# Case Study: A Nanobody Against a MarR Family Transcriptional Regulator

The target is a MarR family transcriptional regulator from Actinomycetes; the sequence shown may be one domain of it.

Target sequence: MSKVSIAFDVLHALAVKGMAQAGPLAVSSGVSGDELNEELARITEEGLANHMAGRGLWRITPDGRAKHAQLLHEQLTDDTRQRLRPLYEQFLPLNTTFKETCTRWQIRGGAANDHTDTAYDQGLIGELGEIHAAAAGLIGRLAQVAARFGRYADRLADALTRVRGGEVKAFTGVLNESYHDIWMELHKDLLLSLDIDRATEEARQN

Starting nanobody, the first parent sequence, numbered sequentially along the chain: QVQLQESGGGLVQPGGSLRLSCAASGTIVSLGLMGWYRQAPGKERELVASILGRRIIRYAESVEGRFTISRDNVKNTLYLQMNSLKPEDTAMYYCRDSLGNSWGQGTQVTVSS

Predicted structure:
């Protein structure tokens, strides 16, 4: 892996997450060990990230977001963005379907789902499996356009395995490398890659 | 290449029924996020119903309880059964494979006295 590839991958993972510990950054960037630690130290020294050592967290700075946008624009040609755009349009209806399934995992009959009704939960896990099959196909097409998208496929598959194994938080748990966490990162990555404002895009989807 | 052909539209009185069909080629209906959309004159195209896999079916609030989406995997065909039709259901109806970003040409449904 080149130093240029490592530098982009680490900063990109941080830009997508906004703030993260080294472990989650290793998973999302595909960079680990000494290479990751060296790069985190470098971007902190350059003012692209703030290290909150007491919490083991790195947070991207405004300068870090500007540098990331520059590098991402250089990495993605206009042709690549044109090829990504129709795939993003395919993602939007699937995203709507996924969010509604997530809502029913969290809320049942107007109240929080306590996950005691096994038949109800198994039905939603079945729905997640069907969403996953569609998502895996779409991610495969995304990876043919920009290879870094391929990492989402394995991460989503691992989360689905955890859900099927009975780990309730693996479906929608915040900061749990849950299916929902990884899905939101994929969505953010697409928005960043296409230079789409999130607030404007969310308004358009309503 | 994907082709979607709708049929079954027409003129019907309020309270009547129609069944729309969408024959698909170049895509497998059972593997797609398939849907029916409609567009009335002067209005935006809107989702009517969608189906993904065996378990995930969604309806617009305005049609829930009156319309039923289904598919025949052997014939590779998507259906929309429309019952208790109202003048507000008048629109051009389109079949869509959302994951393939493909649309049919549309079939007109007109509900009028």

Every structure and every change in binding described here was predicted by computer, and none has been confirmed by measurement.

## 1. L33A

The first candidate carried the mutation L33A in CDR1, and it is expected to be a weaker binder than the parent sequence. In the parent, the binder's L33 lay against P93, a residue on one of the target's helices. The contacts of A33 could not be modelled with confidence. Alanine is still nonpolar but much smaller, so the likely cost was hydrophobic contact with the proline. L33 was kept.

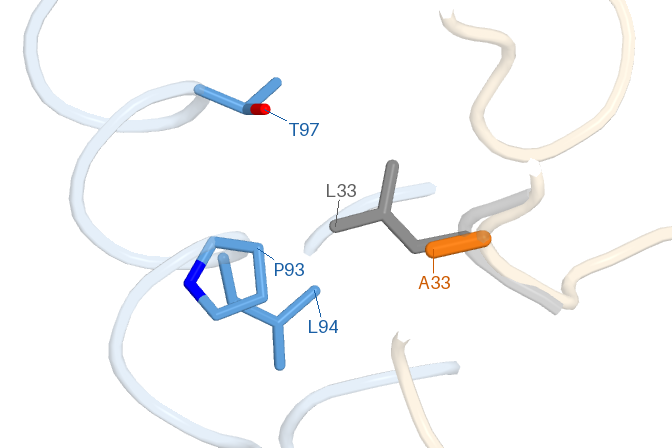
The L33A mutation, with the old side chain in gray, the new one in orange and target residues P93, L94 and T97 in blue. Dashes in these pictures mark polar contacts in a single prediction; the discussion ignores those that don't recur across predictions.

## 2. R54A + R96S

This candidate combined R54A in CDR2 with R96S in CDR3, and it was a poorer predicted binder than the parent sequence. The backbone of the binder's R54 hydrogen-bonded to the target's E130, while R96 made only slight contact with E89 and P93. Neither replacement could be placed reliably. Both mutations removed a positive charge near target glutamates, which may have weakened the attraction between the two surfaces. The pair was tested together, so the loss cannot be assigned to either one. The parent stayed unchanged.

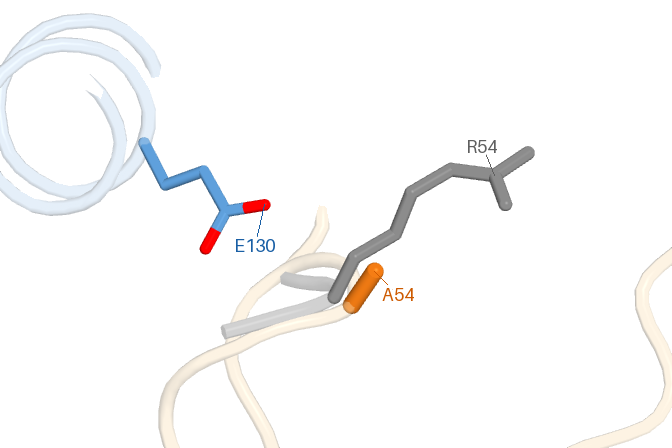
The R54A mutation beside target residue E130.

## 3. G53T + R55N

Two neighboring CDR2 positions changed here, G53T and R55N, and predicted binding was reduced. The binder's G53 had only grazed E130. R55 did much more: its side chain lay across G126, E127 and E130 of the target, and its backbone hydrogen-bonded to E130. No trustworthy contacts were obtained for T53 or N55. Asparagine is polar but uncharged, so it probably could not replace arginine's attraction to the two glutamates. Any separate effect of G53T remains unknown. The parent sequence was retained.

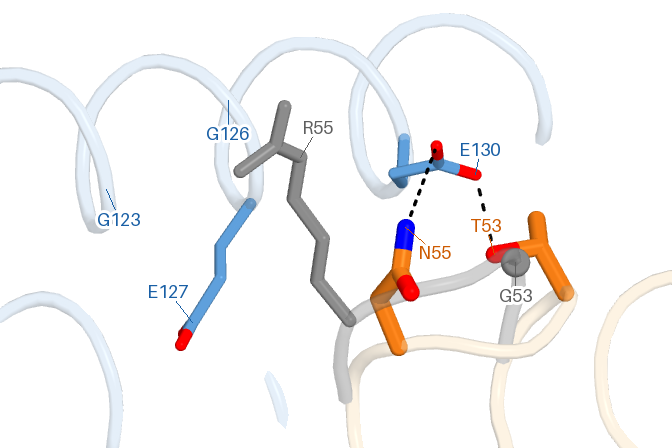
The G53T and R55N mutations near target residues G123, G126, E127 and E130.

## 4. R55K + I56R

The next candidate joined R55K to I56R, again in CDR2, and is predicted to diminish binding relative to the parent sequence. R55 held the contacts with G126, E127 and E130 described above. Next to it, the binder's I56 packed against T97, E127 and I131 of the target. The model gave no dependable placement for either new side chain. R55K preserved the positive charge, whereas I56R exchanged a nonpolar side chain for a charged one, perhaps at the expense of contact with I131. That is an inference, since the two mutations were not separated. Neither was carried forward.

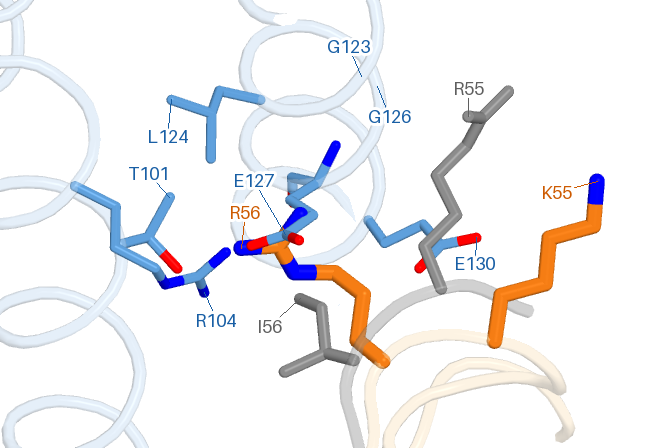
The R55K and I56R mutations, laid onto the earlier design's pose, near target residues T101, R104, G123, L124, G126, E127 and E130.

## 5. L33I + G100N

With L33I in CDR1 and G100N in CDR3, this candidate is expected to be a weaker binder than the parent sequence. The binder's L33 packed against the target's P93, and G100 lightly touched Q90. Neither I33 nor N100 had contacts that could be trusted. Isoleucine is as nonpolar as leucine, so lost hydrophobicity is an unlikely cause at position 33; its different branching may matter, but so may the asparagine. The contacts do not settle the question. L33 and G100 both stayed.

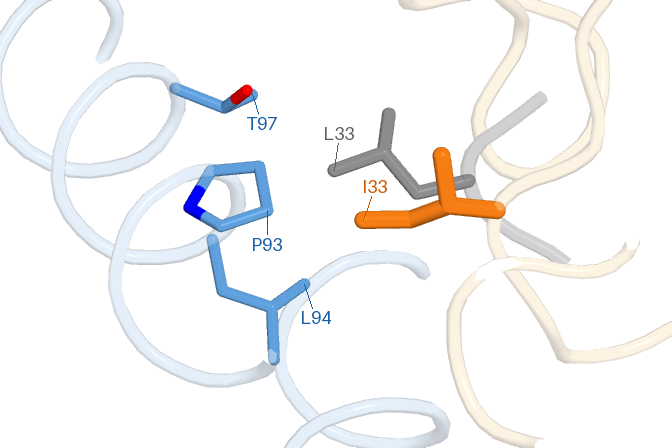
The L33I mutation near target residues P93, L94 and T97.

## 6. G53Y

A single CDR2 mutation, G53Y, left predicted binding essentially unchanged from the parent sequence. G53 had barely met the target's E130. Y53, by contrast, was modelled packing against both E130 and A133. The extra contact brought no predicted advantage, and the contacts alone do not say what offset it. The parent sequence, with G53, remained the reference.

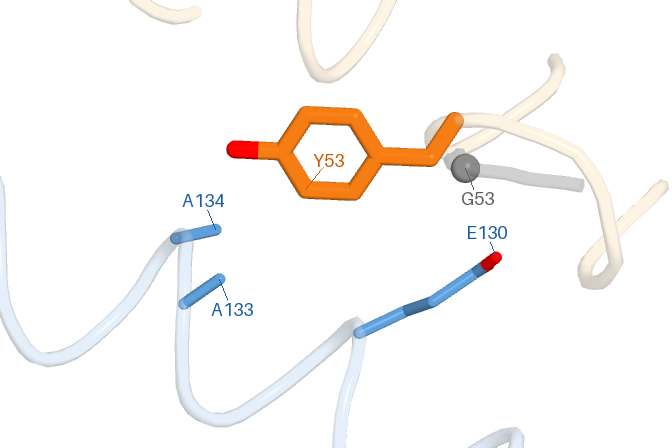
The G53Y mutation near target residues E130, A133 and A134.

## 7. G53L + S98D

G53L in CDR2 and S98D in CDR3 made up this candidate, a poorer predicted binder than the parent sequence. G53 touched E130 slightly, and the binder's S98 rested against the target's P93. Neither L53 nor D98 could be positioned with confidence. Aspartate places a negative charge where the partner is a nonpolar proline, a plausible mismatch, though the leucine could equally have contributed. Both mutations were dropped.

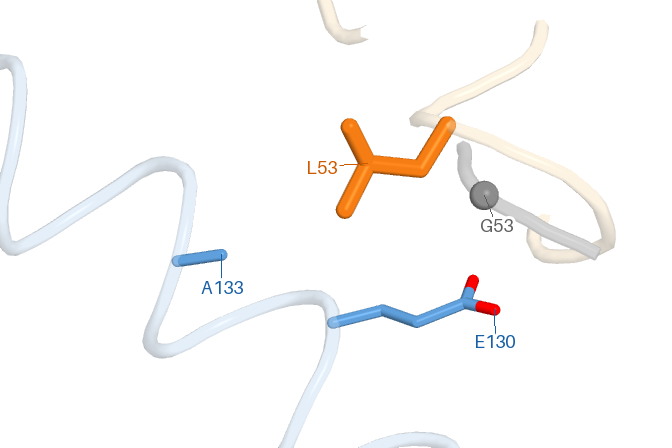
The G53L mutation near target residues E130 and A133.

## 8. I56L + R96N

This candidate paired I56L in CDR2 with R96N in CDR3, and predicted binding fell below that of the parent sequence. The binder's I56 packed on T97, E127 and I131, while R96 made marginal contact with E89 and P93. The new contacts were too uncertain to interpret. Leucine keeps the size and nonpolar character of isoleucine, so a change of shape at 56 or the loss of positive charge at 96 could be involved. The test does not distinguish them, and the parent was kept.

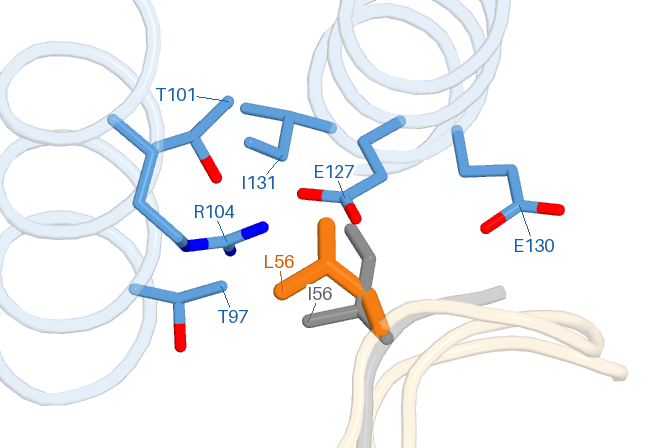
The I56L mutation near target residues T97, T101, R104, E127, E130 and I131.

## 9. S98D + G100R

Both changes in this candidate, S98D and G100R, fell in CDR3, and it is expected to bind more weakly than the parent sequence. S98 packed on the target's P93, and G100 only brushed Q90. Neither D98 nor R100 received a reliable placement. As in the earlier pair containing S98D, a charged side chain facing proline offers a possible reason, but the large, charged arginine at 100 is a second candidate cause. S98 and G100 were retained.

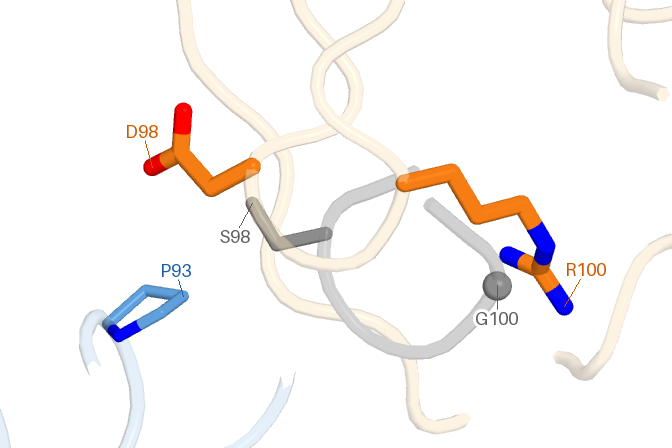
The S98D and G100R mutations near target residue P93.

## 10. R54S + I56V

This candidate carried R54S and I56V in CDR2, and it is expected to be a stronger binder than the parent sequence. The backbone of R54 had hydrogen-bonded to the target's E130; S54 kept that bond and added another hydrogen bond to the same glutamate. At position 56, contact narrowed from T97, E127 and I131 to E127 alone. Serine's small, polar side chain seems well matched to the charged E130, which may have outweighed the reduced packing, although the two effects were not isolated. Both mutations were carried forward into a new parent sequence.

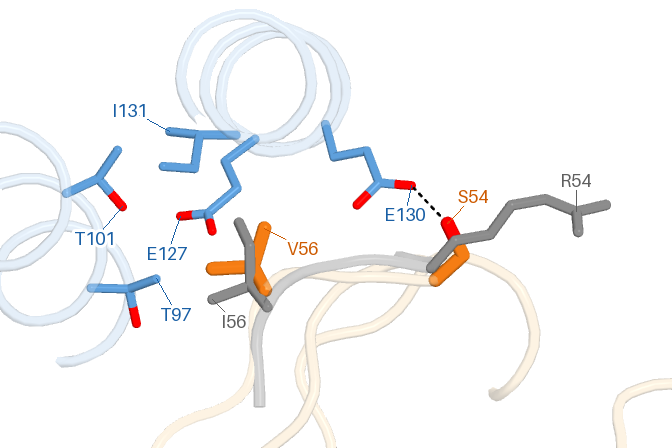
The R54S and I56V mutations near target residues T97, T101, E127, E130 and I131.

## 11. L52Y + R58Y

Two tyrosines entered CDR2 through L52Y and R58Y, and predicted binding was greatly reduced against the new parent sequence. The binder's L52 had packed on the target's I131. R58 had packed on T97 and E100 and formed a salt bridge with E100. Neither tyrosine could be modelled in a dependable position. Tyrosine carries no positive charge, so R58Y must give up the salt bridge, a likely contributor to the large loss. The share due to L52Y is unknown. L52 and R58 were kept.

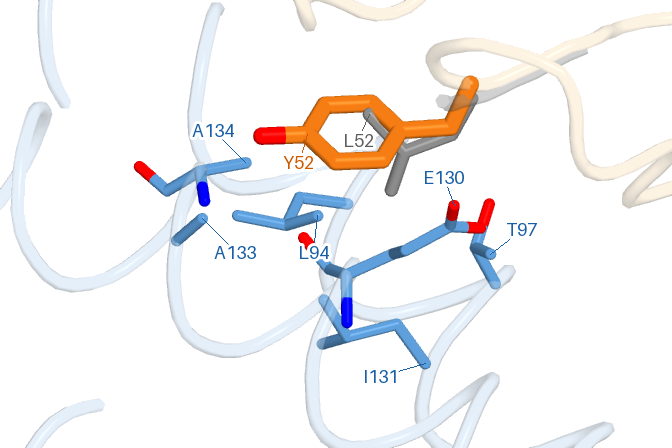
The L52Y mutation, laid onto the earlier design's pose, near target residues L94, T97, E130, I131, A133 and A134.

## 12. S98M

The single CDR3 mutation S98M is predicted to boost binding over the parent sequence. Both S98 and M98 packed against the target's P93, but methionine is larger and nonpolar, which probably suits proline better. Contacts elsewhere shifted too. The binder's R58 gained hydrogen bonds to the backbone of T97 and to T101, lost its packing on T97, and came close to R104, a residue of like charge. Because S98M was tested alone, the predicted gain belongs to it. M98 joined the parent sequence.

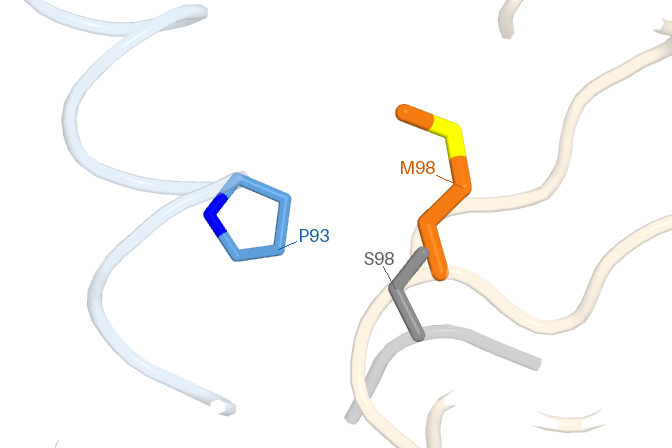
The S98M mutation near target residue P93.

## 13. S54R + V56S

Here S54R and V56S altered CDR2 together, and the candidate was a far poorer predicted binder than the parent sequence. R54 kept the backbone hydrogen bond to the target's E130 but lost the additional one that S54 had made. V56 had packed on E127 and hydrogen-bonded to E130 through its backbone; S56 kept only a hydrogen bond to E130. R58 also lost its hydrogen bonds to T97 and T101, along with its proximity to R104. Fewer polar contacts overall may explain much of the loss, but the mutations cannot be ranked. S54 and V56 remained.

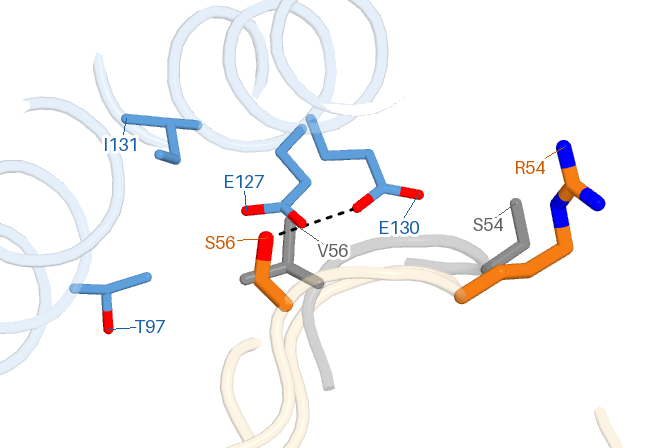
The S54R and V56S mutations near target residues T97, E127, E130 and I131.

## 14. R55K + L99F

This candidate combined R55K in CDR2 with L99F in CDR3, and predicted binding was greatly improved over the parent sequence. K55 kept its packing on the target's G126 and E130 and its backbone hydrogen bond to E130, giving up only the packing on E127. The binder's L99 had just skimmed Q90, P93 and L94, whereas F99 packed firmly on L94 and A134. Phenylalanine's larger aromatic surface probably suits these nonpolar neighbors, although the gain was measured only for the pair, in prediction. Both mutations entered the parent sequence.

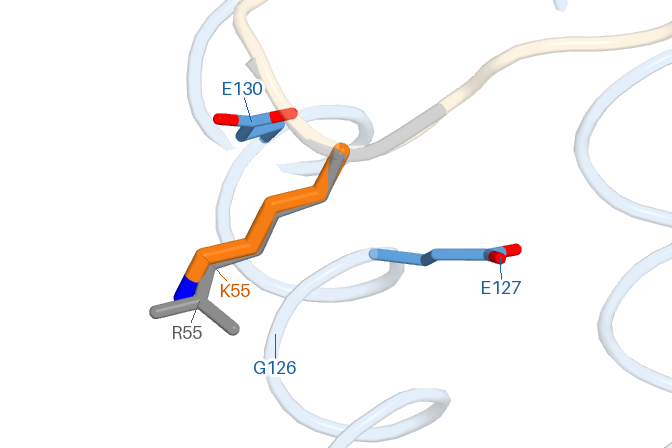
The R55K mutation near target residues G126, E127 and E130.

## 15. M98W + F99N

M98W and F99N changed adjacent CDR3 positions, and this candidate is expected to be a much weaker binder than the parent sequence. W98 packed on the target's P93, where M98 had made only light contact. F99, however, had packed on L94 and A134; N99 instead formed a backbone hydrogen bond to Q90. The binder's R58 also lost its hydrogen bonds to T97 and T101 and its salt bridge with E127. Replacing an aromatic side chain with a polar one beside nonpolar residues is a likely part of the loss, but M98W was not tested alone. M98 and F99 stayed.

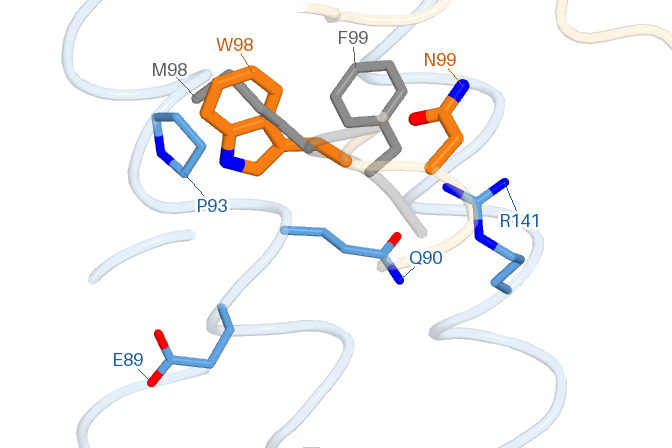
The M98W and F99N mutations, with the old binder laid onto the new pose, near target residues E89, Q90, P93 and R141.

## 16. G53L

The single CDR2 mutation G53L is predicted to diminish binding severely relative to the parent sequence. G53 made only slight contact with the target's E130, and L53 had no position that could be trusted. A bulky nonpolar side chain may be a poor match for a charged glutamate, but the contacts do not account for the size of the loss. G53 was retained.

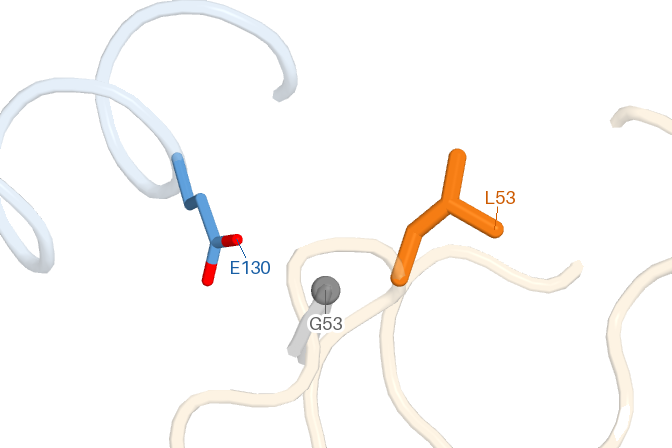
The G53L mutation, laid onto the earlier design's pose, near target residue E130.

## The best design

The best predicted binder was the parent sequence established by R55K + L99F. It differed from the starting nanobody by R54S, R55K, I56V, S98M and L99F, and is predicted to bind far more strongly.

Final nanobody sequence: QVQLQESGGGLVQPGGSLRLSCAASGTIVSLGLMGWYRQAPGKERELVASILGSKVIRYAESVEGRFTISRDNVKNTLYLQMNSLKPEDTAMYYCRDMFGNSWGQGTQVTVSS

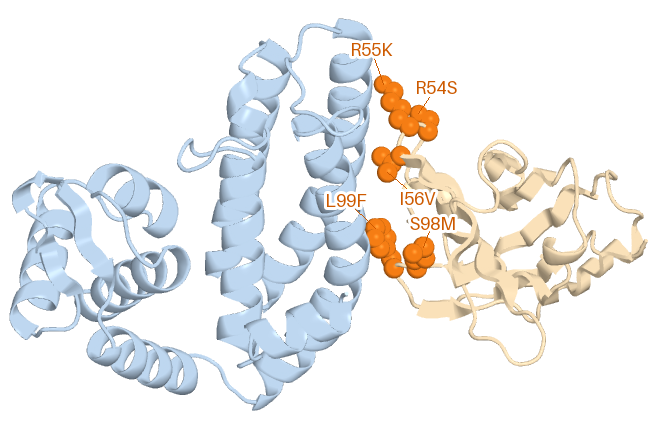
The whole final complex, with the target in pale blue, the binder in pale orange and the side chains that differ from the start as orange spheres.

## What this target wants from a binder

The predictions favor a CDR2 that meets the target's glutamates with positive charge and small polar groups. R58 is central: in the final model it forms salt bridges with E100 and E127 and hydrogen bonds with T101 and the backbone of T97. Its replacement by tyrosine accompanied a large loss, though only alongside L52Y. At 55, a positive side chain is favored near E127 and E130. Lysine appeared in one weaker pair and one much stronger pair, so its own effect is unsettled.

Serine is favored at 54, where it can hydrogen-bond to E130, and valine at 56; the alternatives tried at both positions came in less favorable pairs. Glycine is the safest choice at 53: tyrosine alone brought no change, and leucine alone was strongly unfavorable.

Nonpolar contacts complete the interface. Leucine is favored at 33 against P93 and at 52 against I131 and A134, with the evidence at 52 coming only from a pair. Methionine at 98 has the clearest support, having improved predicted binding alone. Phenylalanine at 99 is favored against L94 and A134, although it arrived with R55K.

The predictions advise against aspartate at 98 and asparagine at 99, with the caution that both were tested only in pairs. Changes at 96 and 100 also appeared only in weaker pairs, so keeping R96 and G100 is prudent rather than proven. More contact is not automatically better: Y53 gained contacts without a predicted benefit, and W98 packed on P93 in a much weaker candidate.